Side-chain replacements in a minibinder against U21-hexatoxin-Hi1a

The target is U21-hexatoxin-Hi1a from Hadronyche infensa.

Target sequence: NRWNLGYGIPHKQVKLPNGQLCKEPGDSCSKRDECCKADDQKTYSSGCAQTWSAMEGGFVRECYICAVESSMC

Starting minibinder sequence: SLLRRIIKIIARIALIIIKIVRRIKKAKGQLTERVELLLKRMENFAKALIRVVSGEPSEEDSTLANMSDDQIGFNARSLIQQIIYVYNNN

Predicted complex (target, then binder):
């Protein structure tokens, strides 16, 4: 989902211990560990959560990045 | 809670924005069946947000109702971004 809240927050795809690149905000995921982290980890955290999608007509699990101080993160 | 009140406001704003987007798309001849489907889904979800944070979930709201307030808030913000996406795309 390109409209995911974290899409525009600066991040880099890095290689995970399993050899795969981390998943970007909006990419499908099972666990938080799979998801890319923001460049600024003091300001932003990452996760993998159920997110409602109009395009899919339901909830999908996807990576996100959002501000740590946001109560909606 | 304060967070639930904020979520309710966001959901009400979403309903207003959806009405505006529908009118603009119609005026531009861009209110296709797909755009209307997406707008209707977003409308229904905004109403589900309001039901849940008001303590009156319907049977269909179980996934949302079982979320933490933070997760519900995240989805309310995500809804706004999805409305904006539909406005900018077809």
């Amino acid at each position: 989902n390109r409209w995911n809240l974290g899409y525009g927050i600066p991040h880099k795809q890095v290689k995970l211990p399993n050899g795969q690149l981390c998943k970007e905000p909006g990419d499908s995921c099972s666990k938080r560990d799979e998801c890319c982290k923001a460049d600024d980890q003091k300001t932003y955290s990452s996760g993998c959560a159920q997110t409602w999608s109009a395009m899919e007509g339901g909830f999908v699990r996807e990576c996100y990045i959002c501000a740590v101080e946001s109560s909606m993160c | 809670s304060l967070l639930r009140r904020i979520i309710k406001i966001i959901a009400r704003i979403a309903l207003i924005i959806i009405k505006i987007v529908r009118r603009i798309k119609k005026a531009k001849g861009q209110l296709t069946e797909r755009v209307e489907l997406l707008l209707k889904r977003m409308e229904n979800f905004a109403k589900a947000l309001i039901r849940v944070v008001s303590g009156e979930p319907s049977e269909e709201d179980s996934t949302l109702a079982n979320m933490s307030d933070d997760q519900i808030g995240f989805n309310a913000r995500s809804l706004i971004q999805q409305i904006i996406y539909v406005y900018n795309n077809n």

All structures and binding effects described here are computed predictions, not measurements.

The first candidate, S78K in the binder's fourth helix, has higher predicted affinity than the starting design. Ser78 only grazes target Trp3, Leu5, Thr51 and Trp52, whereas lysine rests against Thr51. Its longer chain probably spans a gap that serine cannot, outweighing the lost contact between binder Gln81 and target Leu5. This candidate becomes the incumbent, the best design so far and the basis for further replacements.

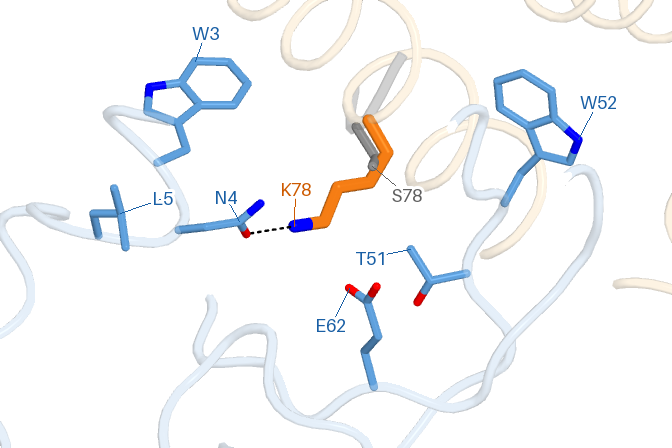
Replacement S78K, with the old side chain in gray, the new one in orange, and target residues including Trp3, Leu5, Thr51 and Glu62 in blue. Each close-up shows one of several predicted models, with close polar atoms joined by dashes; only those that persist from model to model count as bonds in the text.

Combining L38Y in helix 2 with T63Q in helix 3 has essentially no expected effect on affinity. Tyr38 meets target Ala54 and Met55 just as leucine does, and Gln63 takes over threonine's contact with target Phe59. The larger side chains find no new partners, and gains elsewhere at target Arg2 may be offset by losses at target Met72. Neither replacement is kept.

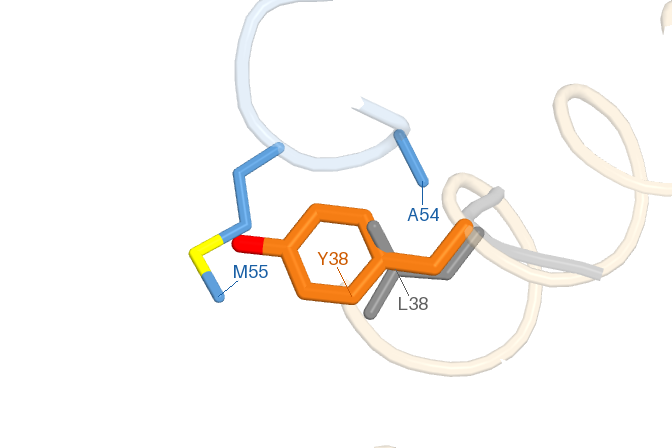
Replacement L38Y beside target Ala54 and Met55.

Predicted affinity for the candidate carrying D70V and Q81H, both in helix 4, stays about the same. Valine settles against target Ser71, Met72 and Cys73, which aspartate only brushes. His81 reaches target Leu5, in place of glutamine's faint contacts with Trp3 and Asn4. However, binder Asn75 and Arg77 lose hydrogen bonds to the target backbone, which may cancel the added packing. The incumbent stands.

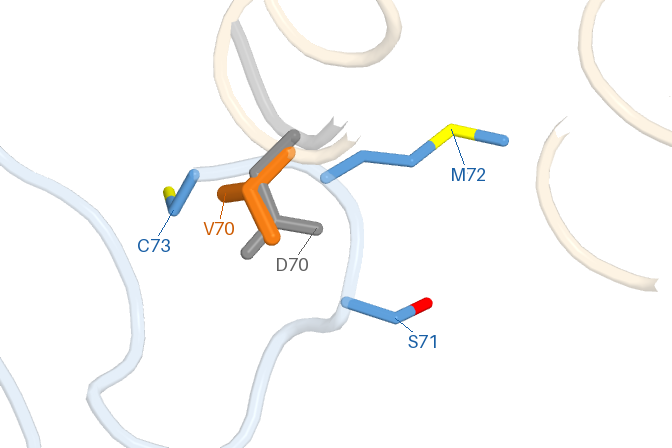
Replacement D70V with target Ser71, Met72 and Cys73.

Candidate G73V, in helix 4, has lower predicted affinity than the incumbent. Valine presses on target Met72, which glycine scarcely reaches, but binder Leu3 and Ile10 lose that methionine and Arg77 loses its hydrogen bond to it. A branched side chain here seems to displace Met72 from a better arrangement, so glycine stays.

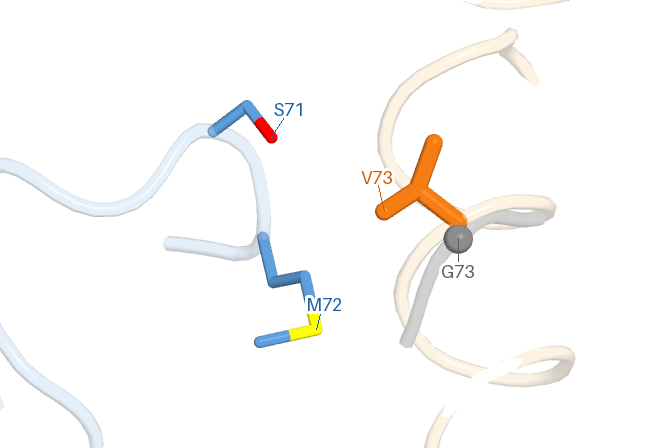
Replacement G73V near target Ser71 and Met72.

The computed effect on affinity of F45V in helix 2, together with G73D, is detrimental. Phe45 lies against target Trp52 and Phe59, while the smaller valine reaches only Trp52. Asp73 finds no lasting partner, and binder Leu3 and Ile10 again lose target Met72. Reduced aromatic packing and crowding at position 73 are both plausible causes, but this candidate cannot separate them. Both replacements are dropped.

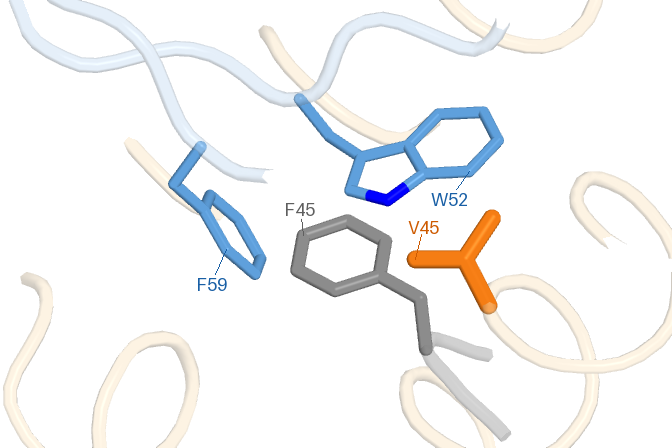
Replacement F45V with target Trp52 and Phe59.

Predicted affinity for the F45E candidate goes down. Like valine, glutamate keeps target Trp52 and loses Phe59, and it also brings a charge to a nonpolar surface. Because this replacement comes alone, it gives firmer grounds to infer that position 45 needs a large hydrophobic group spanning both target rings. Phe45 is retained.

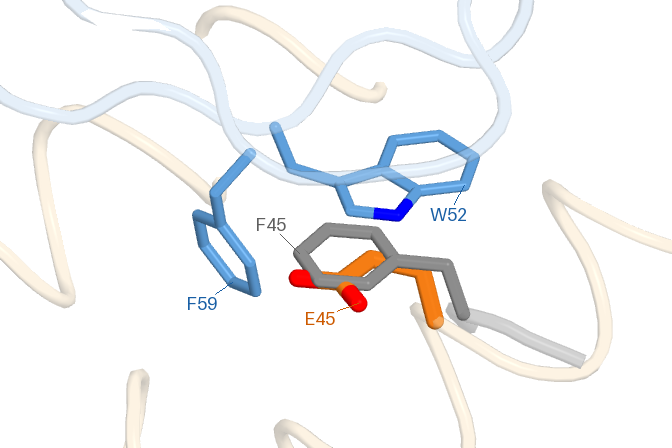
Replacement F45E with target Trp52 and Phe59.

The candidate combining L64I in helix 3 with N75F in helix 4 has lower modelled affinity than the incumbent. Isoleucine preserves leucine's contact with target Phe59. Asn75 hydrogen-bonds to the backbone of target Gln50 and Trp52, and phenylalanine trades those bonds for packing against Thr51 and Phe59. Covering a strand's polar groups without pairing them is probably costly, although L64I may contribute. The pair is discarded.

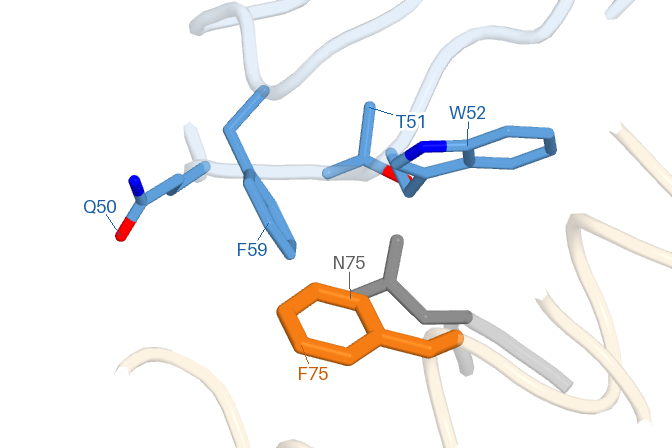
Replacement N75F among target Gln50, Thr51, Trp52 and Phe59.

The predicted effect on affinity of F74L with Q81K, both in helix 4, is beneficial. Phe74 contacts target Thr51 and Tyr64, while leucine keeps Tyr64 and exchanges Thr51 for Leu5 and Cys73. Unlike the loosely engaged glutamine, Lys81 lies against target Trp3 and Leu5, nonpolar partners suited to its hydrocarbon stem. Binder Lys78 also gains a hydrogen bond to target Thr51 and contact with Glu62. These gains apparently outweigh losses at target Met72 and Trp52, though neither replacement can take the credit alone. Both enter the new incumbent.

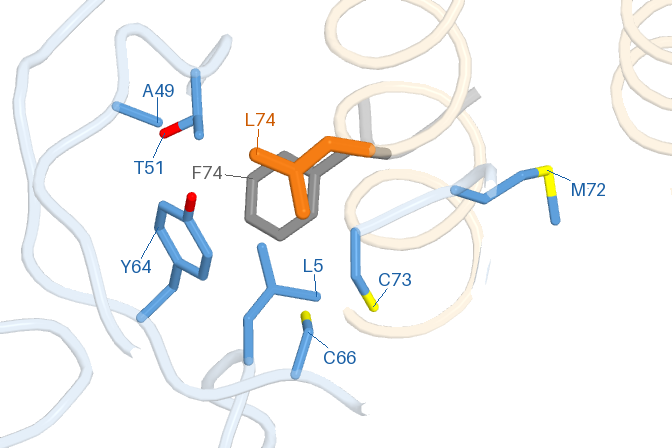
Replacement F74L amid target residues including Leu5, Thr51, Tyr64 and Cys73.

Predicted affinity for the T63E candidate falls. Glutamate keeps threonine's contact with target Phe59 and adds a hydrogen bond to Gln50, but binder Arg77, Lys78 and Lys81 lose contact with target Leu5, Glu62 and Trp3, respectively. The new bond may not repay those losses and the cost of drawing a carboxylate partly out of water. Thr63 stays.

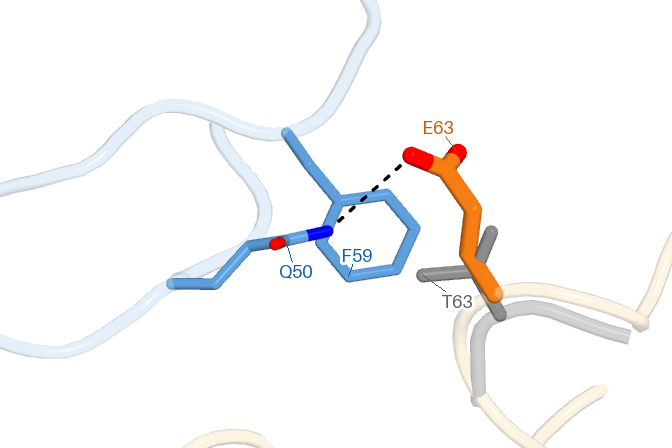
Replacement T63E beside target Gln50 and Phe59.

Candidate N75Q has far lower predicted affinity than the incumbent. Like asparagine, glutamine bonds to the backbone of target Gln50 and Trp52 and touches Thr51, so its own contacts do not explain the large drop. Accommodating its extra methylene may shift the surrounding interface, where binder Met67 loses target Gln50 and binder Leu74 loses target Leu5. Asn75 is kept.

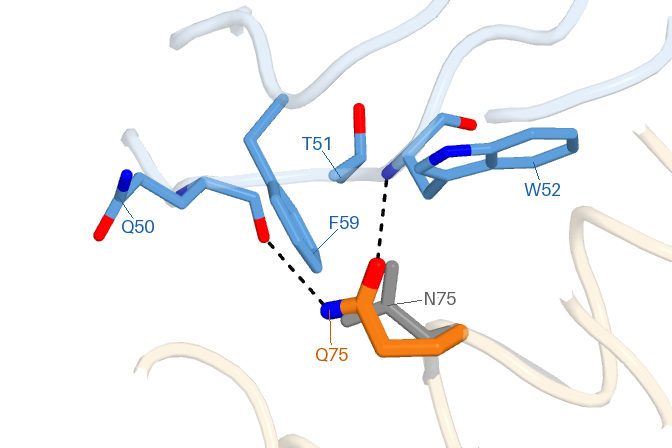
Replacement N75Q with target Gln50, Thr51, Trp52 and Phe59.

The expected effect on affinity of R77Y, in helix 4, is detrimental. Arginine lies along target Leu5 and Cys73, whereas tyrosine meets Leu5 and Met72. New contacts form around that methionine, but binder Leu3 loses target Ser71 and Met72, and binder Leu74 loses target Cys73. The rigid ring may suit the target's C-terminal loop less well than flexible arginine does. The incumbent is unchanged.

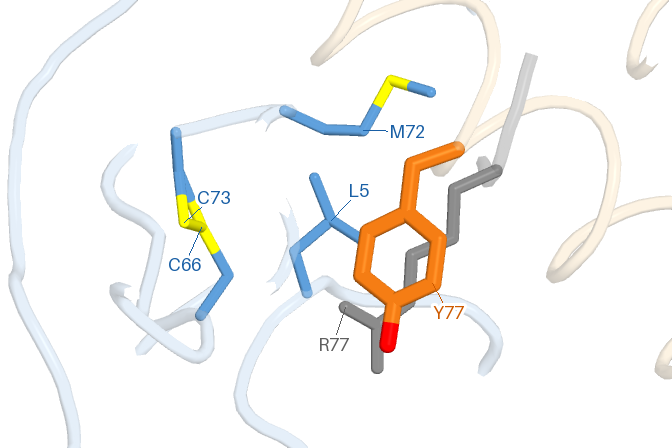
Replacement R77Y near target Leu5, Cys66, Met72 and Cys73.

Predicted affinity for the R41H candidate, altered in helix 2, goes down. Histidine preserves arginine's contacts with target Trp52 and Gly57 and its hydrogen bond to the Ala54 backbone, even adding packing against Ala54. These local contacts leave the decline unexplained. Arginine's charge or reach may matter, as may the lost contact between binder Lys78 and target Glu62. Arg41 remains.

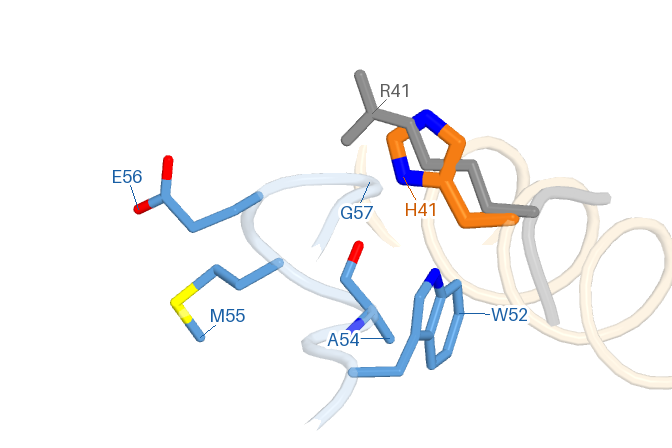
Replacement R41H with target residues including Trp52, Ala54 and Gly57.

Candidate N75L has much lower computed affinity than the incumbent. Leucine is close to asparagine in size and still touches target Thr51, but its side chain cannot hydrogen-bond to the Gln50 and Trp52 backbone. Binder Leu3 and Ile10 also lose target Met72. Taken with the glutamine and phenylalanine candidates, this suggests that position 75 needs both an amide and a short reach. Leucine is not adopted.

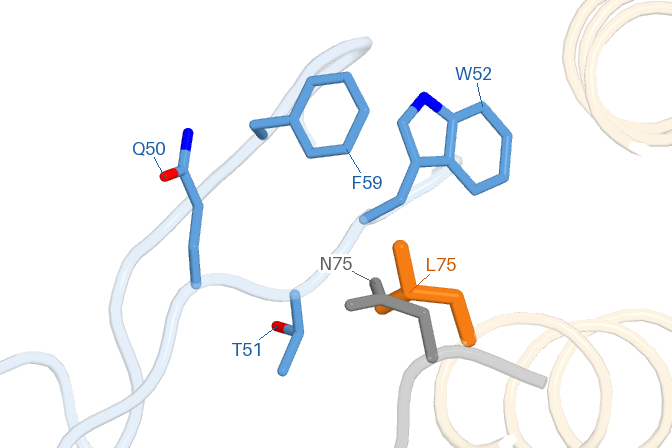
Replacement N75L with target Gln50, Thr51, Trp52 and Phe59.

The modelled effect on affinity of I10T in helix 1, together with E59S in a binder loop, is beneficial. Threonine touches target Met72 as isoleucine does, and neither glutamate nor serine at binder position 59 has a persistent partner on the target. The contacts therefore do not explain the gain, and it cannot be assigned to either replacement. Both are carried forward.

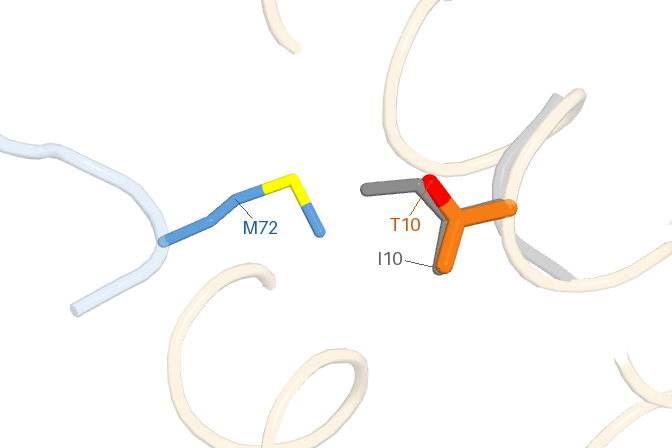
Replacement I10T beside target Met72.

The best design overall thus carries I10T, E59S, F74L, S78K and Q81K. Its predicted affinity is far higher than that of the starting design, and its interface is modelled with confidence.

Final sequence: SLLRRIIKITARIALIIIKIVRRIKKAKGQLTERVELLLKRMENFAKALIRVVSGEPSSEDSTLANMSDDQIGLNARKLIKQIIYVYNNN

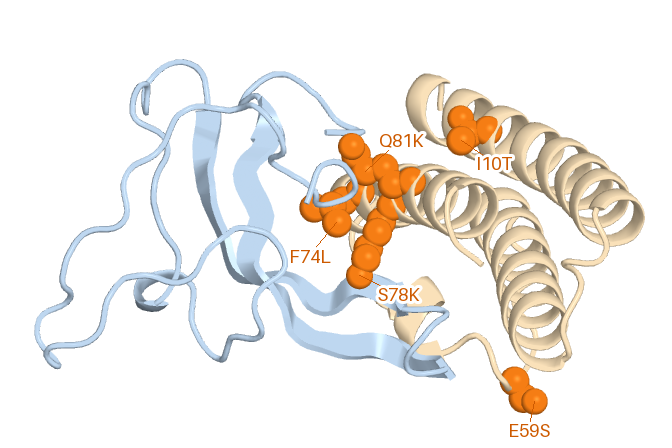
The final complex, with the target in pale blue, the binder in pale orange, and side chains that differ from the start as orange spheres.

Against this target, the predictions favor a short amide at binder position 75, where asparagine pairs with the backbone of target Gln50 and Trp52. They also favor an aromatic ring at position 45 spanning target Trp52 and Phe59, and arginine over histidine at position 41. Binder Met42, Met67, Gln82 and Tyr85 contribute further contacts, though alternatives to them are untested.

Along helix 4, the predictions favor long, flexible side chains. Lys78 reaches target Thr51 and, in the final model, forms a salt bridge with target Glu62, while Arg77 lies against target Leu5, Met72 and Cys73. Leu74 and Lys81, favored as a pair, cover target Trp3, Leu5 and Tyr64. Binder Thr10 and Ser59 are likewise supported only together.

The changes to avoid, on these predictions, are lengthening or removing the amide at position 75, giving up the ring at 45, and placing glutamate at 63 or tyrosine at 77. Position 73 is best left as glycine, which appears to leave room for target Met72 to rest against the binder's first helix.